Side-chain preferences of a nanobody directed at signal peptidase I

The target was signal peptidase I from Rossellomorea, an enzyme that removes signal peptides from exported proteins. The site lay mainly on β-strands, bordered by a helix and a positively charged loop. All structures and binding outcomes were estimated by computation, and none was measured.

Target sequence: MLANQEAIHLISNVMKKHKWIDLLAQGTSMFPYIQDGDVCTFVTCSPAELQKGDTALYHTVQGKLVTHRFVKQQTINEDTFYIFKGDTNLGFDEPVGDQQIVGKLIYIKRRRRRISAESVRSILWSKAILLLPYLSQWLRSYLNSRDTVRN

Starting nanobody sequence: EVQLVESGGGLVQAGGSLRLFCAASGFYVSKYPTAWLRQAPGKRREWVATISITGFTKYADSVKDRFTISRDNAKNTVSLQMNSLKPEDTAIYFCARGLFGGGVEDEDDFEYWGQGTQVTVSS

Co-folded model of the target and the binder:
């Protein structure tokens, strides 16, 4: 999901005031769990309470919104950073500070389906995608092939 | 054109139940957040409940565990089930459409409103 600094401020203000937001998903980095055009609900969270496999919304310093899977906390010189990974990415994102984290995913709506982030299926996928790095590679290859055929 | 029409209001004894309906036209209720707000005599309009595009629901503390907001996409309606009603629930109830990605708990967050339906809870 791409946004400028003004959009990040608006989304952050809505989250601060209302504690939740619906956002339209764009891109393929969380495919097939989150697909392009899904509507996602995020709620405020304490970053320290994120569990491995949770999906969260954060913003980059360049003004982009990113929805990726939380992997671990990492402490560097007494500062805590949060490490995220896209499901179709082989590597980790740049470390994320606590003030960059906007919220945690709880629901996905795809057409007429509603997918809970707490469902057994979501939890099993989160474990599989983090434990099996070849799965991310296969998904990336599949998506590259699919997008070429669709073109 | 966007229209919202509330119905189902009436007089009910304390402890009773009532179900309000909001019929929408000009848009699909599945594509926007919808909220219920209420206004008691002489008071500001206050937020009651919201249902998001994904079906996430949130409630004001004063009605939590007593009211349930729901959506029927086939009938294009949003409803509010109100249980264990109290005299302080007496108000005109309005249904309102929020904006995608916008705030949905403040009176100022809404551009489209119904005309309201009266709920009166007697002791």
């Amino acid at each position: 999901m791409l946004a400028n600094q003004e959009a990040i401020h608006l989304i952050s203000n809505v989250m601060k005031k209302h504690k939740w937001i619906d956002l339209l998903a764009q891109g393929t980095s969380m495919f097939p769990y989150i697909q392009d055009g899904d509507v996602c609900t995020f709620v405020t969270c304490s970053p320290a309470e994120l569990q491995k496999g949770d999906t969260a919304l954060y913003h980059t310093v360049q003004g982009k919104l990113v929805t990726h899977r939380f992997v671990k906390q990492q402490t560097i010189n007494e500062d805590t950073f949060y490490i995220f990974k896209g499901d179709t990415n082989l590597g980790f994102d740049e470390p994320v500070g606590d003030q960059q984290i906007v919220g945690k995913l709880i629901y996905i709506k795809r057409r007429r389906r509603r997918i809970s982030a707490e469902s057994v299926r979501s939890i099993l996928w989160s474990k599989a995608i983090l434990l099996l790095p070849y799965l991310s590679q296969w998904l990336r290859s599949y998506l590259n092939s699919r997008d070429t055929v669709r073109n | 054109e966007v229209q919202l029409v509330e119905s189902g209001g009436g007089l009910v004894q304390a402890g009773g139940s009532l179900r309000l309906f909001c019929a929408a036209s000009g848009f699909y209720v599945s594509k926007y957040p919808t909220a219920w707000l209420r206004q008691a005599p002489g008071k500001r309009r206050e937020w009651v409940a919201t249902i998001s595009i994904t079906g996430f629901t949130k409630y004001a503390d004063s009605v939590k565990d007593r009211f349930t907001i729901s959506r029927d996409n086939a009938k294009n309606t949003v409803s509010l089930q109100m249980n264990s009603l109290k005299p302080e629930d007496t108000a005109i109830y309005f249904c309102a459409r929020g904006l995608f990605g916008g705030g949905v708990e403040d009176e100022d967050d809404f551009e489209y409103w119904g005309q309201g339906t009266q709920v009166t809870v007697s002791s």

Residues were numbered sequentially along each chain, without an antibody numbering scheme. Each round placed two substitutions in the parent sequence, meaning the best nanobody up to that point, and was compared with it.

In round 1, F56I/V104S was predicted to diminish binding greatly. F56 in CDR2 had rested against target W20, T41, V43, I106 and Y107, and V104 in CDR3 against the same tryptophan. The variant could not be placed reliably on the target. Isoleucine lacks a flat ring and serine is small and polar, so the pair probably covered this largely hydrophobic patch less well.

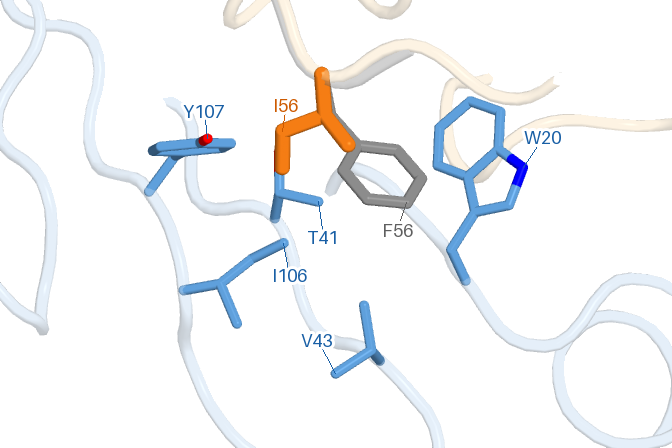
F56I is overlaid on the parent's pose beside target W20, T41, V43, I106 and Y107, with the old side chain gray, the new one orange and target residues blue. In every panel, a dashed line is a polar contact in that particular model; only those that persist from model to model count as bonds in the text.

Round 2 introduced G55K/G101A, which was predicted to diminish binding sharply. G55 in CDR2 had grazed target R114, and G101 in CDR3 had brushed target V14, I21 and D22. No dependable model of the new complex emerged. Lysine may have been repelled by the arginine, or CDR2 may have needed the backbone flexibility of glycine.

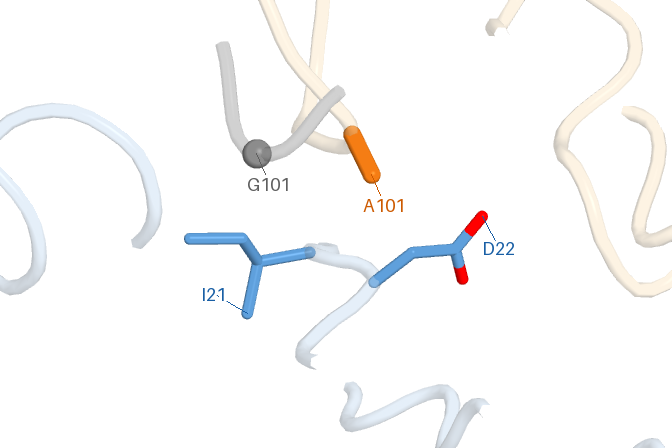
G101A is shown near target I21 and D22.

F56L/F100L, in round 3, was also predicted to diminish binding greatly. It removed both the ring beside target W20 and Y107 and a CDR3 ring that had lain against target L23, L24 and V39. The variant's orientation was uncertain. Because leucine is hydrophobic too, the result suggested that size or shape mattered at one or both positions.

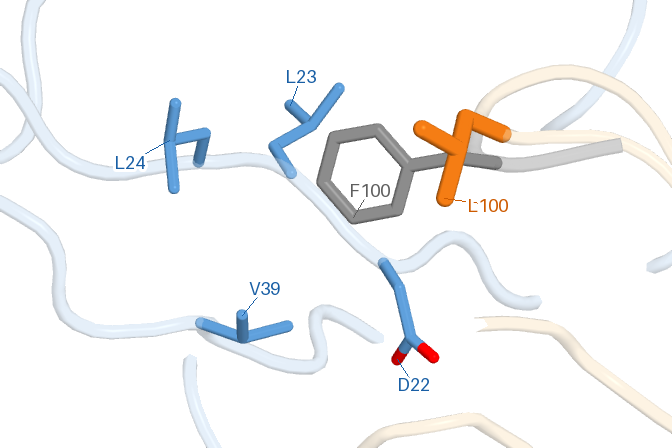
F100L is overlaid on the parent's pose near target D22, L23, L24 and V39.

Round 4 tested T54Q/G103H, and predicted binding fell steeply. T54 in CDR2 had hydrogen-bonded to target T41 while nestling among target V39, Y107 and K109. G103 in CDR3 had only skimmed target V14 and H18. The new contacts could not be established, but the longer glutamine may have fitted poorly where threonine supplied both a methyl group and a short-range hydrogen bond.

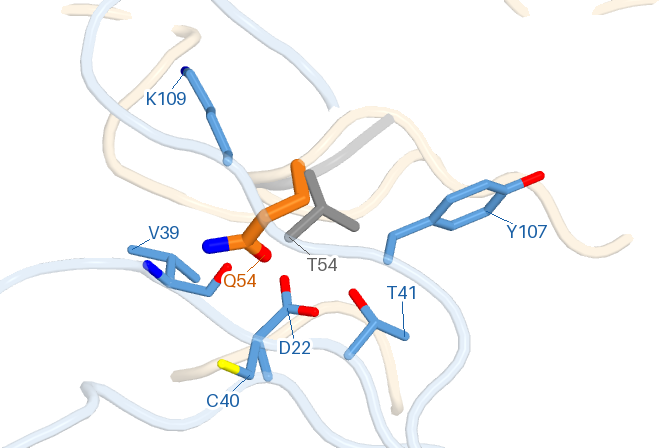
T54Q is overlaid on the parent's pose among target D22, V39, C40, T41, Y107 and K109.

In round 5, S52Y/E105H was predicted to diminish binding severely. S52 in CDR2 had sat against target W20 and hydrogen-bonded to target D22, while E105 in CDR3 had leaned on target H18 and hydrogen-bonded to W20. No trustworthy arrangement was found for the variant. Bulky rings could have disrupted these polar contacts around the tryptophan.

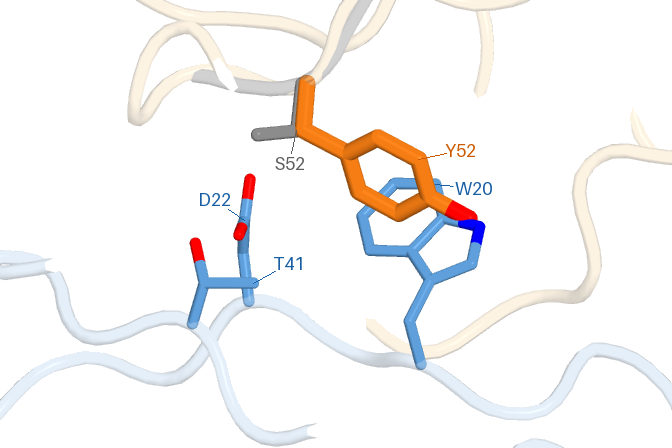
S52Y is overlaid on the parent's pose beside target W20, D22 and T41.

F100M/E105L, in round 6, was predicted to diminish binding clearly, though less drastically. A flexible methionine replaced the ring at target L23, L24 and V39, and leucine offered no side-chain acceptor for the hydrogen bond from target W20. Either change could have contributed, but the complex was too uncertain to tell.

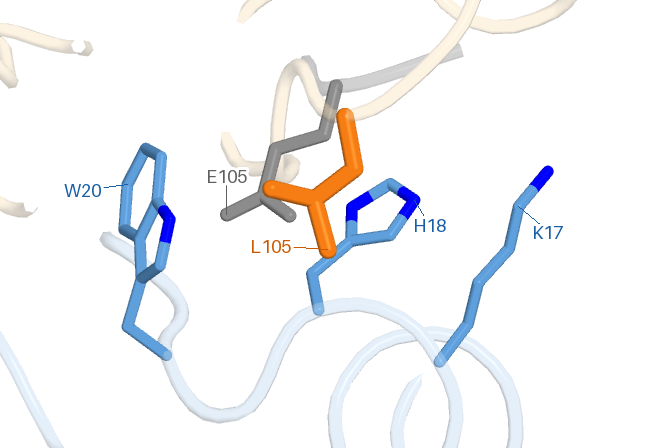
E105L is shown with target K17, H18 and W20.

Round 7 brought K58L/G103R and a large drop in predicted binding. K58 in CDR2 had donated a hydrogen bond to the backbone of target H18, which a leucine side chain cannot do. Arginine added bulk and positive charge where G103 had approached the helix bearing target V14, K17 and H18. Both were plausible costs, although the variant had no reliable placement.

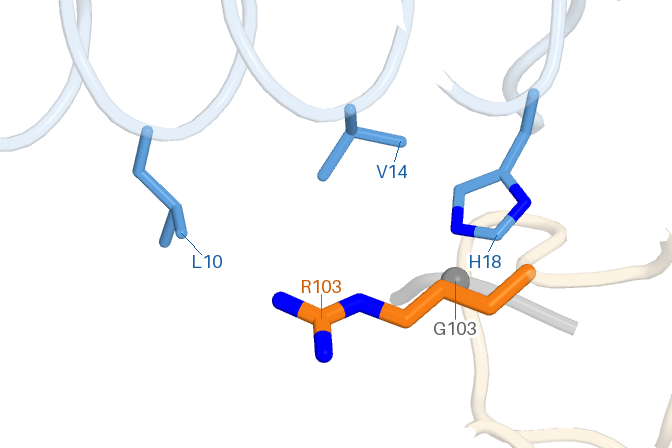
G103R is shown with target L10, V14 and H18.

In round 8, S30R/G55H was predicted to diminish binding greatly. S30 in CDR1 had formed a backbone hydrogen bond with target K109, and G55 had lain near target R114. The new interface remained unresolved. Arginine probably suited this positively charged edge badly, and histidine again removed the CDR2 glycine.

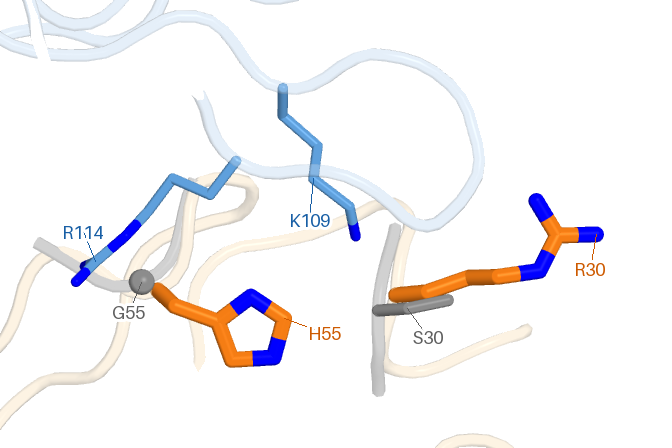
S30R and G55H are shown with target K109 and R114.

F100Y/D106Y, in round 9, left predicted binding about unchanged. Y100 only grazed target L23, L24 and V39, where phenylalanine had made closer contact. Further along CDR3, Y106 gave up the aspartate's salt bridge to target K17 but lay against K17 and H18, and nanobody D109 took over the bridge. Gains and losses may have cancelled. The starting design remained the parent sequence.

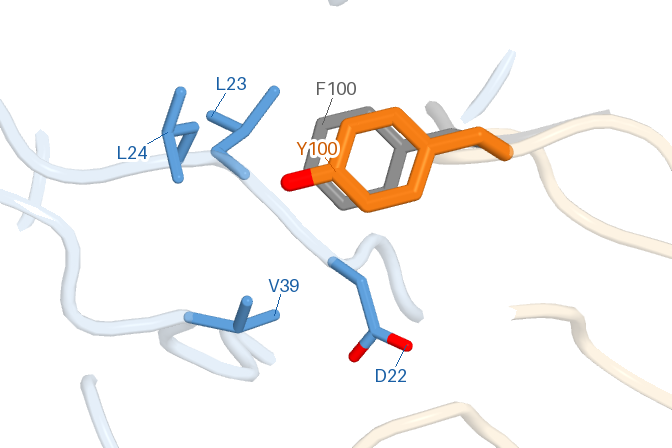
F100Y is shown with target D22, L23, L24 and V39.

In round 10, S30D/K31N was predicted to boost binding. D30 kept the backbone hydrogen bond to target K109, pressed against that lysine and formed salt bridges with it and target R112. Its CDR1 neighbor K31 had made no consistent contact, whereas N31 hydrogen-bonded to K109. Nanobody I53 also settled against K109, and nanobody R71 no longer held a like charge close to it. A more negative CDR1 probably complemented this basic edge, although the two substitutions were not separated. Both were carried forward.

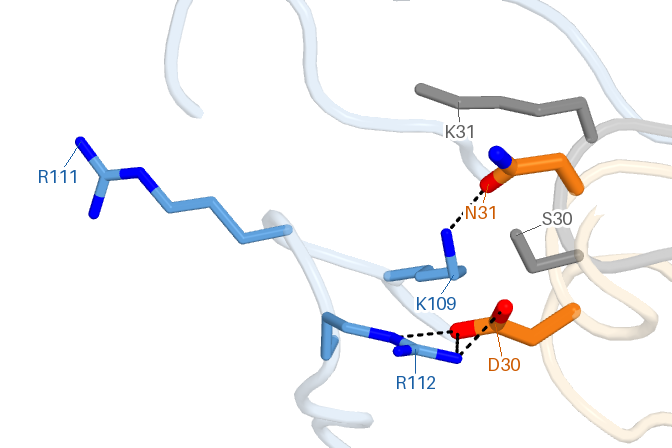
S30D and K31N are shown with target K109, R111 and R112.

Round 11 added L99K/G101L in CDR3, which was predicted to boost binding greatly. Position 99 had no lasting target contact before or after. G101 had merely brushed target I21 and D22, but L101 lay against target D22, L24 and V39. Nanobody G102 gained a backbone-to-backbone hydrogen bond with D22, and nanobody K58 came to rest on target W20. Meanwhile nanobody F100 drew away from L24 and V39, and V104 from W20. Leucine appeared to take over the hydrophobic patch as the loop paired with the target strand, though K99 may have helped indirectly. Both substitutions joined the parent sequence.

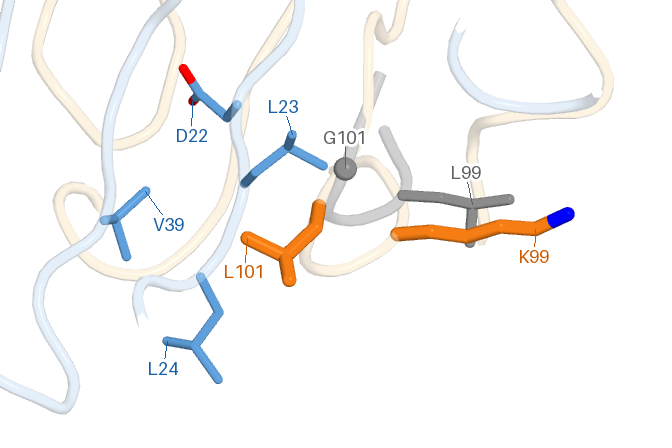
L99K and G101L are shown with target D22, L23, L24 and V39.

F56Y/E105S, in round 12, was predicted to diminish binding sharply. Y56 touched the same target residues as phenylalanine. S105 kept a hydrogen bond to target H18 but lost the glutamate's packing there and its bond to target W20. Nanobody K58 also lost its bond to the H18 backbone, and L101 its contact with target D22. Serine may have been too short to sustain this network, although a cost from the tyrosine hydroxyl could not be excluded.

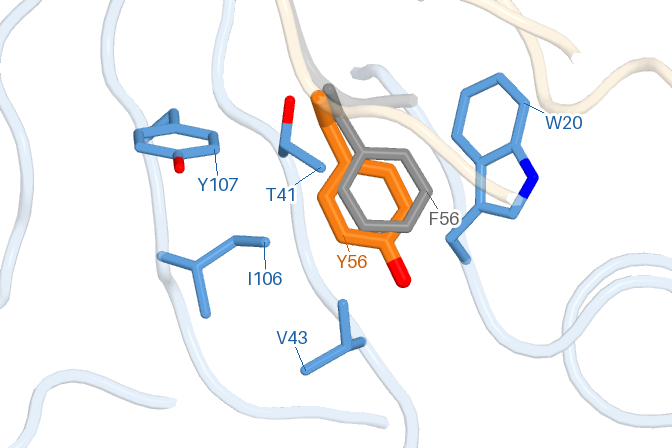
F56Y is shown with target W20, T41, V43, I106 and Y107.

In round 13, N31P/L101I greatly diminished predicted binding. Proline lost the hydrogen bond to target K109. Nanobody D30 lost its salt bridge to target R112, D30 and I53 stopped resting on K109, and R71 moved back near it, although I53 gained a backbone hydrogen bond there. I101 touched target L23 instead of D22, L24 and V39. Proline may have distorted CDR1, and isoleucine, which branches closer to the backbone, apparently could not reproduce leucine's fit.

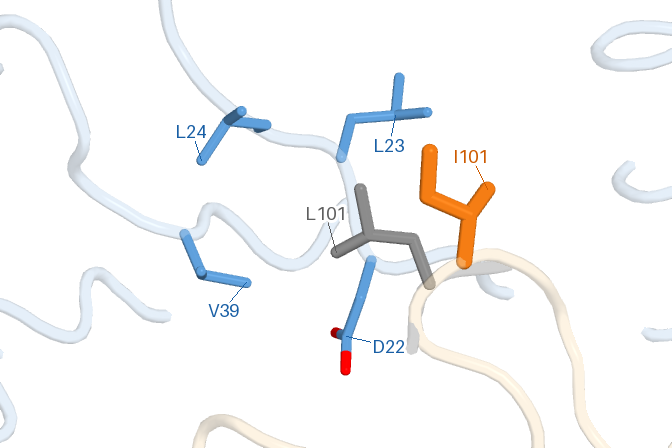
L101I is shown with target D22, L23, L24 and V39.

Round 14 tested F56A/E105D, which was predicted to diminish binding severely. The variant could not be positioned with confidence. Alanine presumably left the patch around target W20, I106 and Y107 uncovered, while aspartate kept the charge but may have fallen short of target H18 and W20.

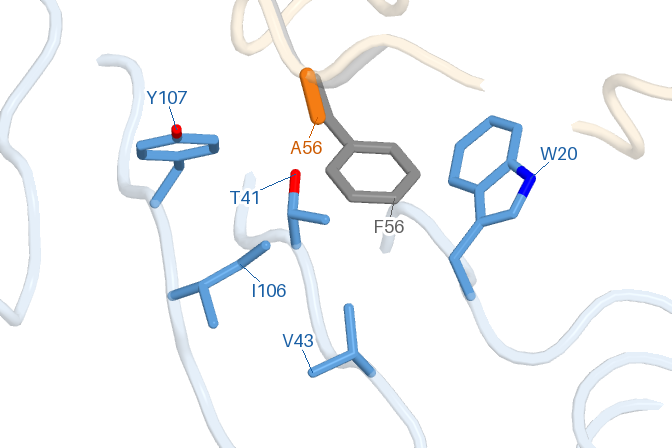
F56A is overlaid on the parent's pose beside target W20, T41, V43, I106 and Y107.

With G55N/K58D in round 15, predicted binding again fell steeply. K58 had lain along target W20 and bonded to the backbone of target H18. A short, negative aspartate was unlikely to do either, and asparagine may have constrained the loop near target R114. No reliable complex was available to check these explanations.

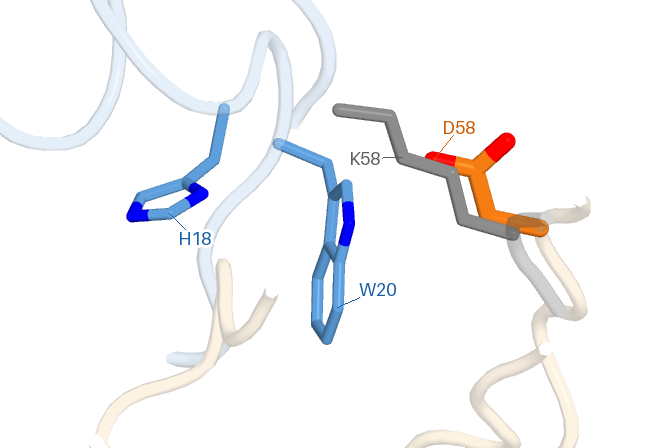
K58D is shown with target H18 and W20.

In round 16, G55N/D106T was predicted to diminish binding greatly. N55 lay against target R114 and hydrogen-bonded to it, and nanobody I53 gained a backbone bond to the same arginine. However, the positive nanobody R71 now sat near R114, and T106 only grazed target K17, losing the salt bridge. Nanobody K58 also slipped off target W20, and L101 off target L24. The new hydrogen bonds apparently did not offset these changes.

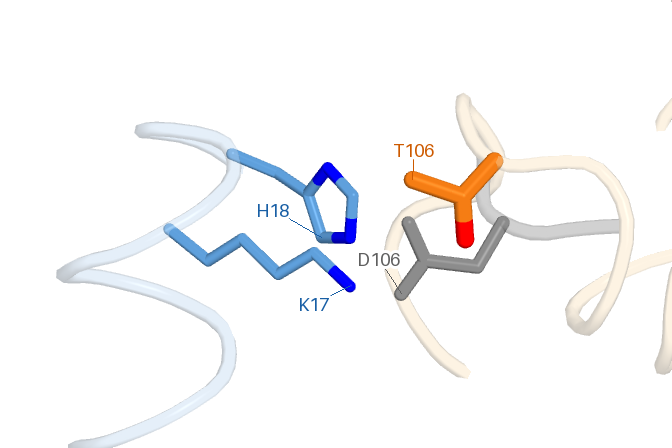
D106T is shown with target K17 and H18.

The best design was that of round 11, which carried S30D/K31N/L99K/G101L and was predicted to bind far better than the starting nanobody.

Final sequence: EVQLVESGGGLVQAGGSLRLFCAASGFYVDNYPTAWLRQAPGKRREWVATISITGFTKYADSVKDRFTISRDNAKNTVSLQMNSLKPEDTAIYFCARGKFLGGVEDEDDFEYWGQGTQVTVSS

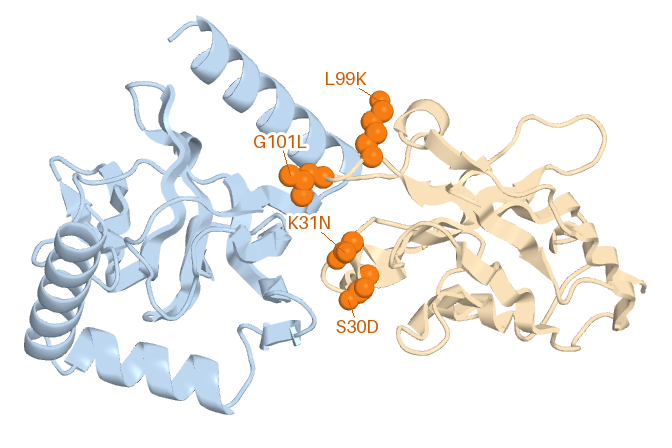
The whole final complex is shown with the target pale blue, the nanobody pale orange and the side chains that differ from the start as orange spheres.

Overall, the predictions favored a nanobody that covered the target's hydrophobic strand surface and complemented the charges on either side. At the center, they favored phenylalanine at nanobody position 56, over target W20, I106 and Y107, and leucine at 101, against target L24 and V39. Small hydroxyl side chains at 52 and 54 hydrogen-bonded to target D22 and T41, while nanobody I53 and G102 added backbone bonds to D22. Near target K109 and R112, the preferred pair was an acidic residue at 30 and a neutral polar one at 31. Toward the helix, the long nanobody side chains K58 and E105 engaged target H18 and W20, and D106 paired with target K17, a role that D109 filled in one variant.

Because substitutions came in pairs, individual preferences remained inferences. The predictions disfavored variants that replaced F56 or G55, enlarged positions 52, 54 or 103, altered K58 or E105, added positive charge facing the basic edge, or combined proline at 31 with isoleucine at 101.